# Fitting a nanobody to a glutaredoxin family protein

How does a binder grip a surface where greasy side chains lie among charged ones and exposed backbone? It must cover the hydrophobic parts without stranding polar groups away from water or a partner. That is the problem posed by this site on a glutaredoxin family protein from Planctomycetia.

Target sequence: MNAHRSAIVYTRQGCHLCEEAEALLRGHGFRIEAVDIDCDRELQDRYGRCVPVVVIGGRERFRGRIDPILLRRLIAGLGL

Starting nanobody: QVQLVESGGGLVQPGRSLRLSCAASGYTVPLPRMAWYRQAPGKQRELVASILLNTPREYADSVKGRFTISRDNGKNTVYLQMNSLKPEDTAVYYCNVPVDDYWGQGTQVTVSS

Predicted structure:
Amino acid sequence: MNAHRSAIVYTRQGCHLCEEAEALLRGHGFRIEAVDIDCDRELQDRYGRCVPVVVIGGRERFRGRIDPILLRRLIAGLGL
Amino acid sequence: QVQLVESGGGLVQPGRSLRLSCAASGYTVPLPRMAWYRQAPGKQRELVASILLNTPREYADSVKGRFTISRDNGKNTVYLQMNSLKPEDTAVYYCNVPVDDYWGQGTQVTVSS
């Protein structure tokens, strides 16, 4: 797996939508860095009501439930 | 476009200090993890220090107590404060964003008498 499919996922413990997002991304071959927002006050302030937040290619791409169709379109649009 | 730019390297005498900087551009969000690696001639690249958000997470045993990784609050700029430098610290130092496997161009640190 090369670095072209990598994502940062802001998450929290007990977040079922976060688990679904990670599983969907892994199913498309993404390497994931999961970051628990509750370990940092700035992340809690920024993302505390909207996990998961998915960052691909240095930009936020999704919040909450990921639409699989939109993910496939994003992958194609980024040439991944 | 994403770029990592290191600065602060140079030639110094043993026992002196240097401070390296790495600015990551092209990210519109705070990066969670950034790291410093180094590579001496003929050796493999090795982890020096890593930071998660504003919390240092790892240090190579050879630099503990002498090097400190830090970060500007809310920015994607990290620093490596290198105190009590030794000739063994001579290497090219690289900034890294591990999740995306991005690397800077490197900055040379040479410690010699």

The structures here are computed, so every effect on binding is a prediction rather than a measurement. Numbering runs sequentially along each chain and follows no antibody scheme. All mutations are in the binder, and each variant is built from and compared with the baseline, the best design so far.

## 1. P32M

P32, in the binder's CDR1 loop, rests against the target's strand residues I8, E33 and V35. Suppose P32M is introduced: what happens to binding?

It likely weakens a great deal. The variant has no reliable docked arrangement, so its contacts are unknown. A long, flexible methionine may fit poorly where the compact proline ring sits.

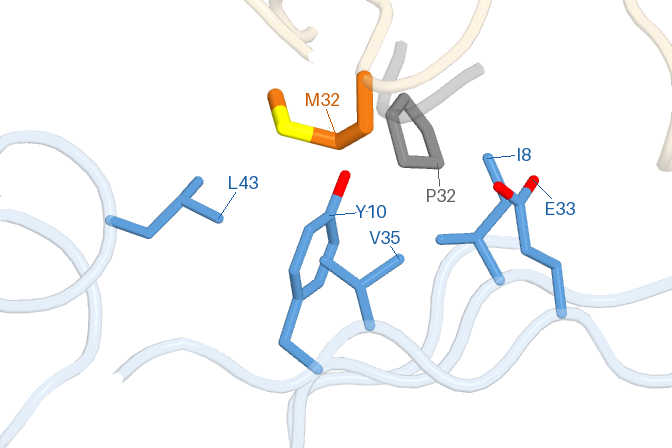
P32M beside target I8, E33 and V35, with the old side chain gray, the new one orange and target residues blue. The close-ups each come from a single predicted structure, whose polar contacts are dashed; the text counts only contacts that most of the models share.

## 2. R33I

R33 in CDR1 forms a salt bridge with the target's E33. Judge the R33I variant: does binding drop?

Yes, it is predicted to drop, and the complex cannot be modelled with confidence. Isoleucine has no charge to offer the glutamate, so losing that pairing is a plausible cause.

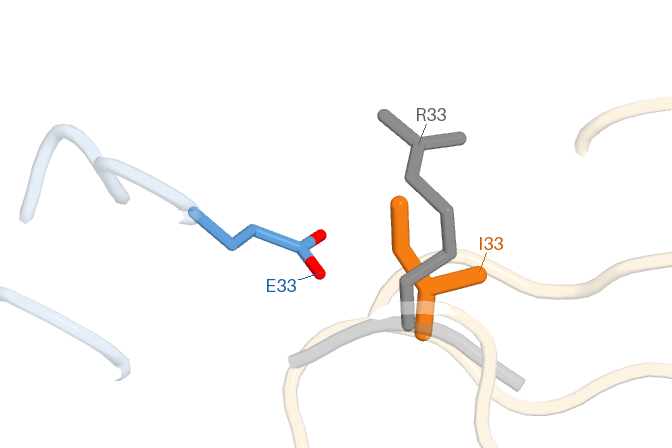
R33I and the target's E33.

## 3. Y27R/V29G

In CDR1, Y27 lies against the target's loop residue G58, and V29 against its strand residue V55. What happens when the binder carries Y27R/V29G?

Binding probably deteriorates, and no dependable placement emerges. Losing the aromatic ring or the valine side chain could cost hydrophobic contact, but the two effects cannot be separated.

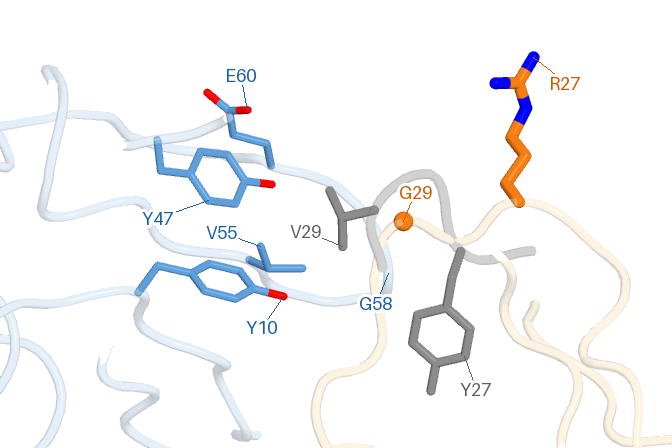
Y27R/V29G laid onto the earlier design's pose, near target V55, G58 and E60.

## 4. Y27I/V29T

The same binder residues, which meet target G58 and V55, now become isoleucine and threonine. What does Y27I/V29T do to affinity?

It reduces predicted affinity, again leaving the binding geometry uncertain. Isoleucine lacks tyrosine's flat face, while threonine keeps valine's shape but brings a hydroxyl to a nonpolar contact. Either could be responsible.

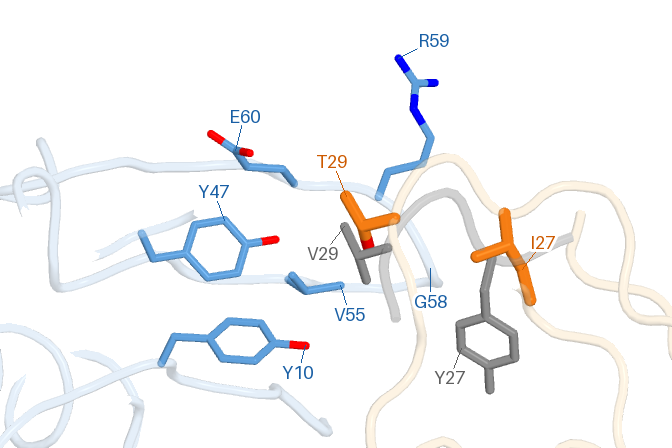
Y27I/V29T with target Y10, V55 and G58.

## 5. P32H/D100P

The binder's P32 sits on target I8, E33 and V35, while D100 in CDR3 hydrogen-bonds to target S6. If P32H/D100P is introduced, does binding go down?

Yes, it is expected to fall steeply. No trustworthy complex is available to inspect. Histidine may be too bulky, and proline cannot reproduce aspartate's side-chain hydrogen bonding, but neither mutation can be singled out.

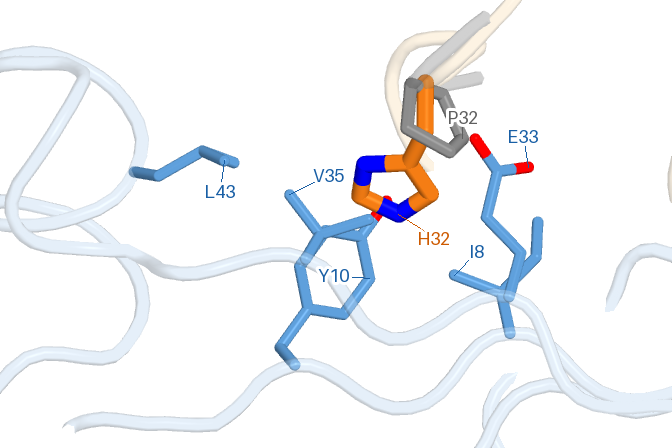
P32H laid onto the earlier design's pose, near target I8, E33 and V35.

## 6. N54R

N54 in CDR2 has no consistent partner on the target. Does N54R make this binder stickier?

Yes, it is predicted to be stickier. R54 forms a salt bridge with E42 on a target helix, suggesting that the longer, positive side chain reaches an acid that asparagine cannot. N54R joins the baseline.

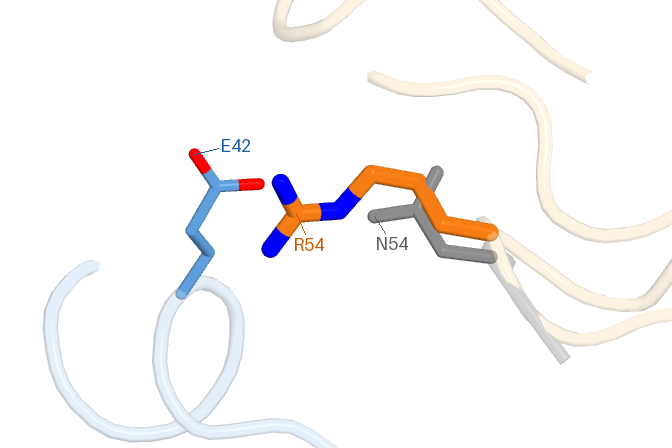
N54R and the target's E42.

## 7. R54L

The binder's R54 now pairs with target E42. Suppose R54L replaces it: how does binding respond?

It probably weakens. L54 makes no lasting contact with the target, and a hydrophobic side chain presumably has little to offer this acidic patch. The baseline keeps arginine.

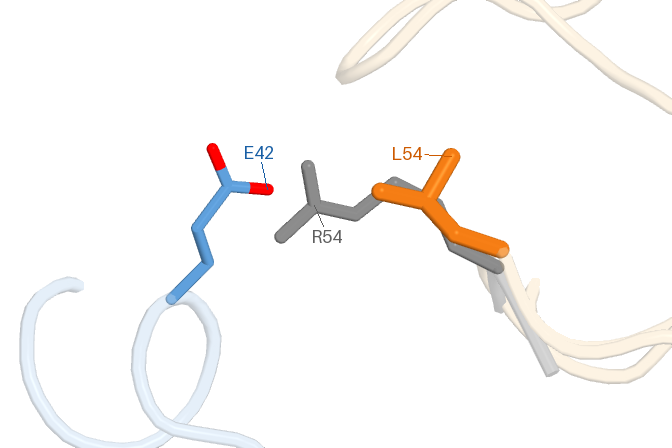
R54L and the target's E42.

## 8. L52G

L52 in CDR2 only grazes target E33. Consider the L52G variant: does binding drop?

Yes, modelled binding drops. G52 has no regular contact, and although binder V29 gains contact with target Y10 and binder R54 with target C39, the salt bridges to target E33 and E42 disappear. Binder L53 also leaves target D40. Bulk at position 52 may therefore help hold neighbouring residues in place.

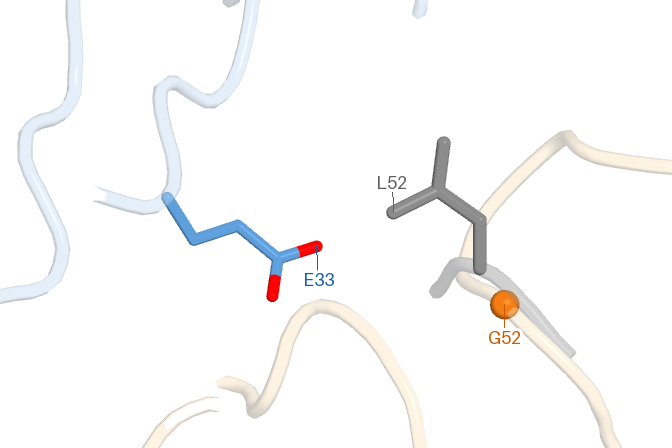
L52G and the target's E33.

## 9. D100T

D100 in CDR3 makes a hydrogen bond to S6 on a target strand. What happens when the binder carries D100T?

Binding probably deteriorates. T100 merely brushes target S6, and the hydrogen bond is gone. Threonine can form such bonds, but its hydroxyl may lack the reach or orientation of the carboxylate.

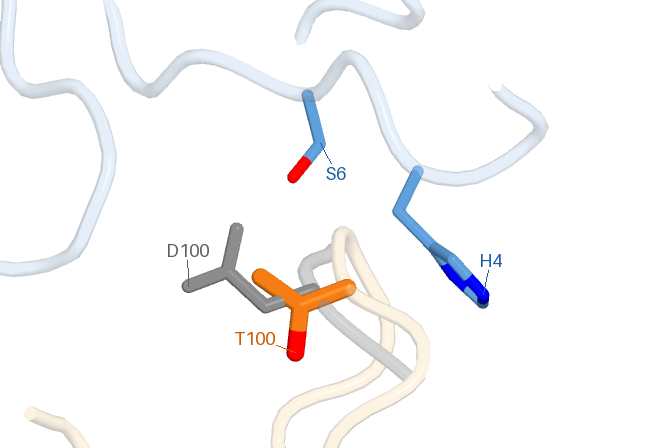
D100T with target H4 and S6.

## 10. P56I/V99K

P56 in CDR2 has no stable target contact, whereas V99 in CDR3 nestles against target I8 and E33. What does P56I/V99K do to affinity?

It greatly reduces predicted affinity, and the binder finds no convincing placement. Lysine's charge may be unwelcome beside target I8, or losing proline may disturb CDR2. This pair cannot distinguish those explanations.

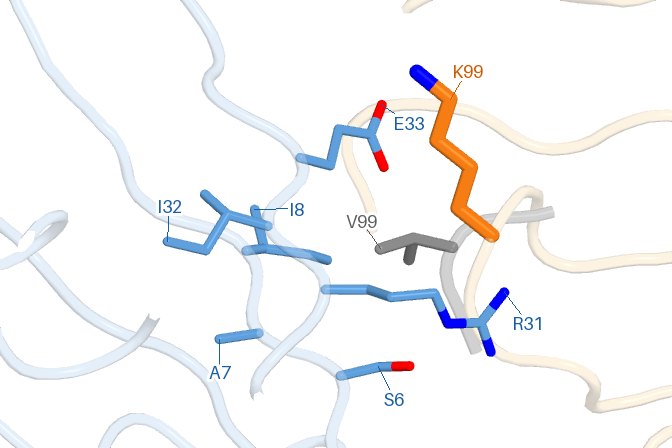
V99K with target I8, R31 and E33.

## 11. G26S/T28N

In CDR1, G26 skims target G57 and G58, and T28 bonds backbone to backbone with that same G58. If G26S/T28N is introduced, does binding go down?

Yes, it is predicted to drop. N28 keeps the backbone bond, leans on target R59 and hydrogen-bonds to the backbone of target E60. S26 lightly meets target G58 and R59, and binder P30 gains contact with target Y47. These added contacts do not explain the decline.

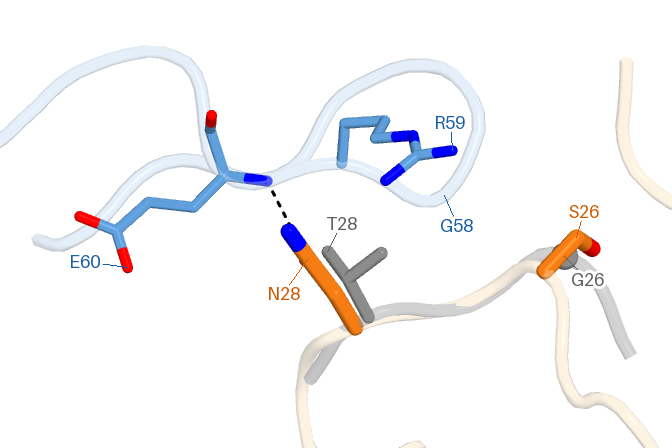
G26S/T28N with target G58, R59 and E60.

## 12. L53F

L53 in CDR2 lies against the target's D40 and its helix residue L43. Does L53F make the binder stickier?

No, it is likely less sticky. F53 keeps target L43 but exchanges D40 for V35. The rigid aromatic ring may fit this surface less comfortably than leucine, even though both are hydrophobic.

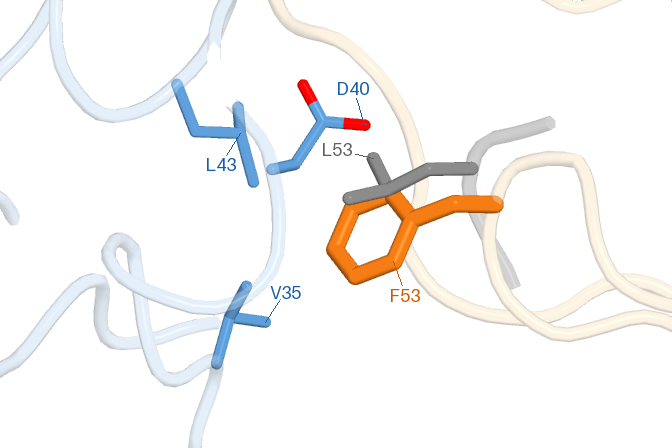
L53F with target V35, D40 and L43.

## 13. L52Y

The binder's L52 makes only glancing contact with target E33. Suppose L52Y is introduced: what happens to binding?

It likely improves. Y52 lightly skirts target E33, A34, V35 and D36, and binder V29 gains contact with target Y10. Together with the glycine result, this suggests that a large side chain supports the surrounding interface. L52Y is carried forward alongside N54R.

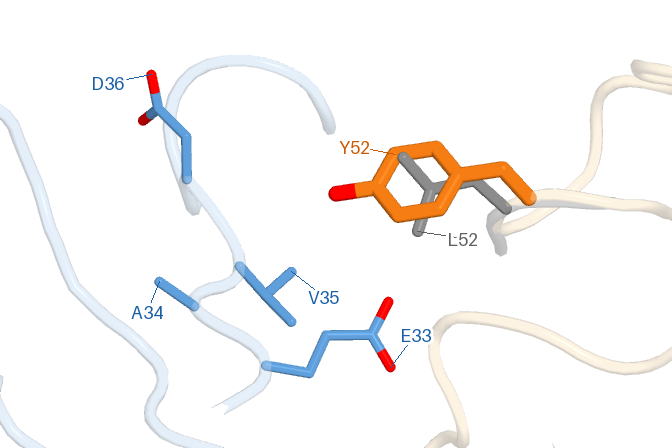
L52Y with target E33, A34, V35 and D36.

## 14. L31I/V99I

L31 in CDR1 brushes target I8 and Y10. V99 in CDR3 rests on target I8 and E33 and has a backbone hydrogen bond to target R31. Judge L31I/V99I: does binding drop?

No, predicted binding climbs. I31 has no persistent contact, while I99 keeps valine's interactions, adds a backbone hydrogen bond to target S6 and presses against target S6, R31 and I32. Fuller coverage of the strands may explain the gain, though neither mutation is tested alone. Both enter the baseline.

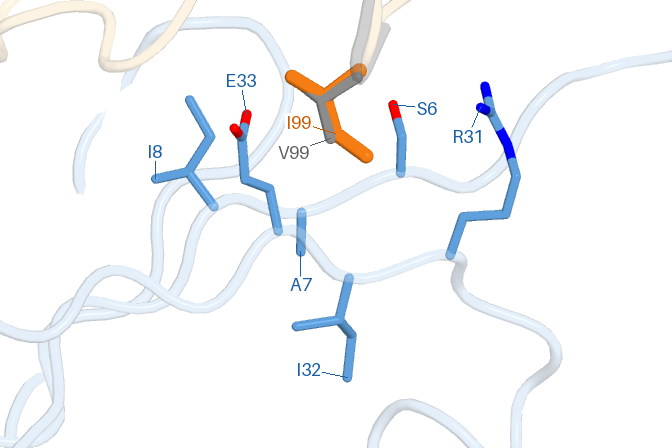
V99I with target S6, I8, R31, I32 and E33.

## 15. P32G

In this baseline, binder P32 still sits against target I8, E33 and V35. What happens when the binder carries P32G?

Binding probably deteriorates sharply. G32 only grazes target E33 and V35, and binder R33 trades its salt bridge with target E33 for a backbone hydrogen bond. New contacts from binder P30 to target L43 and binder L53 to target V35 do not compensate. Proline likely supplies both packing and loop rigidity.

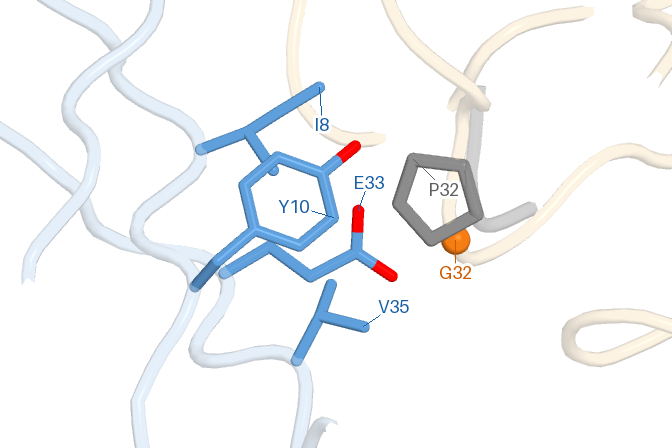
P32G with target I8, Y10, E33 and V35.

## 16. P30N

P30 in CDR1 hydrogen-bonds through its backbone to target Y10 and leans on the target's helix residue R46. What does P30N do to affinity?

It lowers computed affinity. N30 retains the bond to target Y10 but loses the contact with R46, suggesting that the proline ring itself contributes.

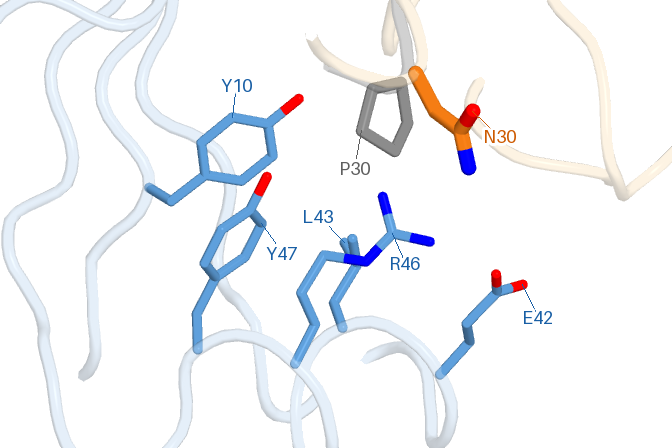
P30N with target Y10, L43 and R46.

## 17. P32A

Alanine now replaces the binder proline that meets target I8, E33 and V35. With P32A, does binding go down?

Yes, it is predicted to plunge. Of those partners A32 keeps only V35, while binder P30 gains contact with target L43. Since methionine and glycine also fare badly here, proline's shape and backbone constraint seem to matter more than size alone.

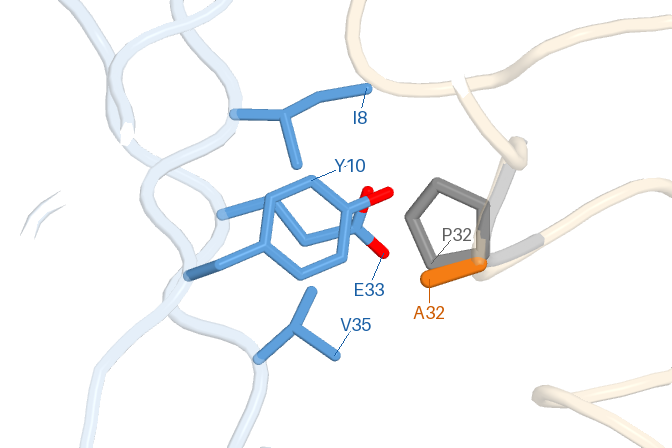
P32A with target I8, Y10, E33 and V35.

## 18. G26Y/T28M

Binder G26 now skims target G57, G58 and R59, while T28 makes backbone hydrogen bonds with target R46 and G58. Does G26Y/T28M make the binder stickier?

No, it is expected to be less sticky. Y26 settles against target G58 and R59, and binder P30 against target L43. M28 keeps the bond to G58 but loses the one to R46. That loss, or reduced backbone freedom at position 26, may outweigh the added packing.

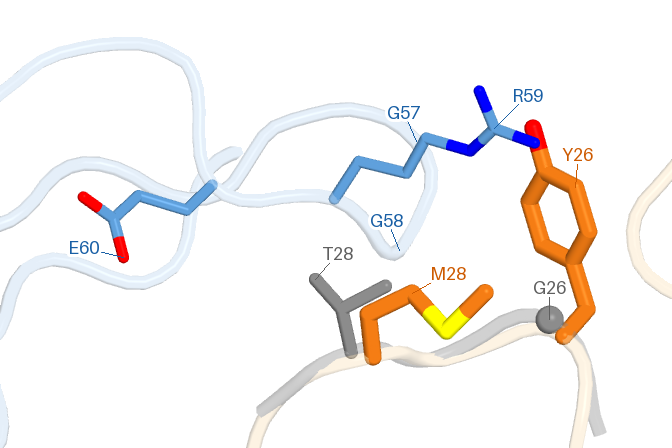
G26Y/T28M with target G57, G58, R59 and E60.

## 19. R54N

In the current baseline, binder R54 forms salt bridges with target D40 and E42. Suppose R54N restores the original residue: what happens to binding?

Probably very little, although N54 only brushes target D40. The contacts do not explain why arginine helps in variant 6 yet seems dispensable here. Its value may depend on the mutations acquired since. The baseline retains R54.

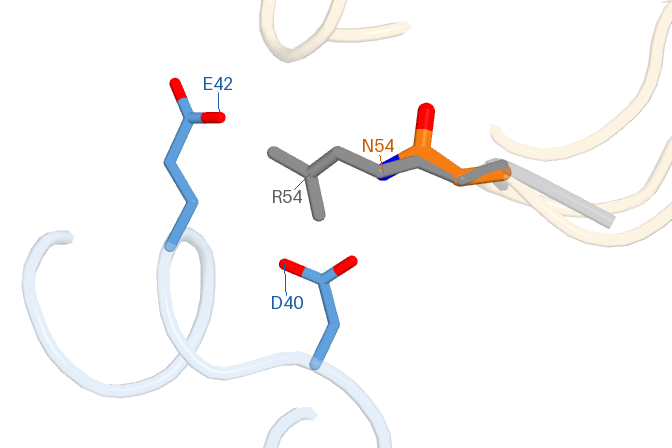
R54N with target D40 and E42.

## The resulting design

The best design carries L31I/L52Y/N54R/V99I. It is predicted to bind far better than the starting nanobody, and its interface is modelled with confidence.

Final sequence: QVQLVESGGGLVQPGRSLRLSCAASGYTVPIPRMAWYRQAPGKQRELVASIYLRTPREYADSVKGRFTISRDNGKNTVYLQMNSLKPEDTAVYYCNVPIDDYWGQGTQVTVSS

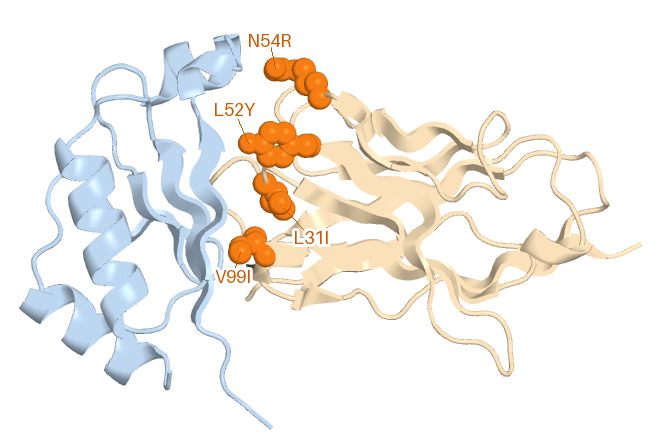
The whole final complex, with the target pale blue, the binder pale orange and side chains that differ from the start shown as orange spheres.

## What does this target want from a binder?

The predictions favor a CDR1 that keeps its shape, above all through proline at 32 against target I8, E33 and V35. They also favor proline at 30 beside target R46 and arginine at 33 paired with target E33. Binder Y27, T28 and V29 engage target G58 and V55 and are best retained along with G26, although that evidence comes only from paired mutations.

In CDR2, the predictions prefer a large residue such as tyrosine at 52 and leucine over phenylalanine at 53. Arginine at 54 complements target D40 and E42, though asparagine does about as well in the final design. In CDR3, they favor aspartate at 100 for target S6 and a branched hydrophobic residue at 99 across the target's strands, with isoleucine doing best in combination with L31I.

The modelled results argue against replacing either CDR1 proline, removing the charge at 33, or placing glycine at 52 or leucine at 54. Lysine at 99 is also suspect. Extra contacts alone are a poor guide, since several variants gain them and still lose predicted affinity.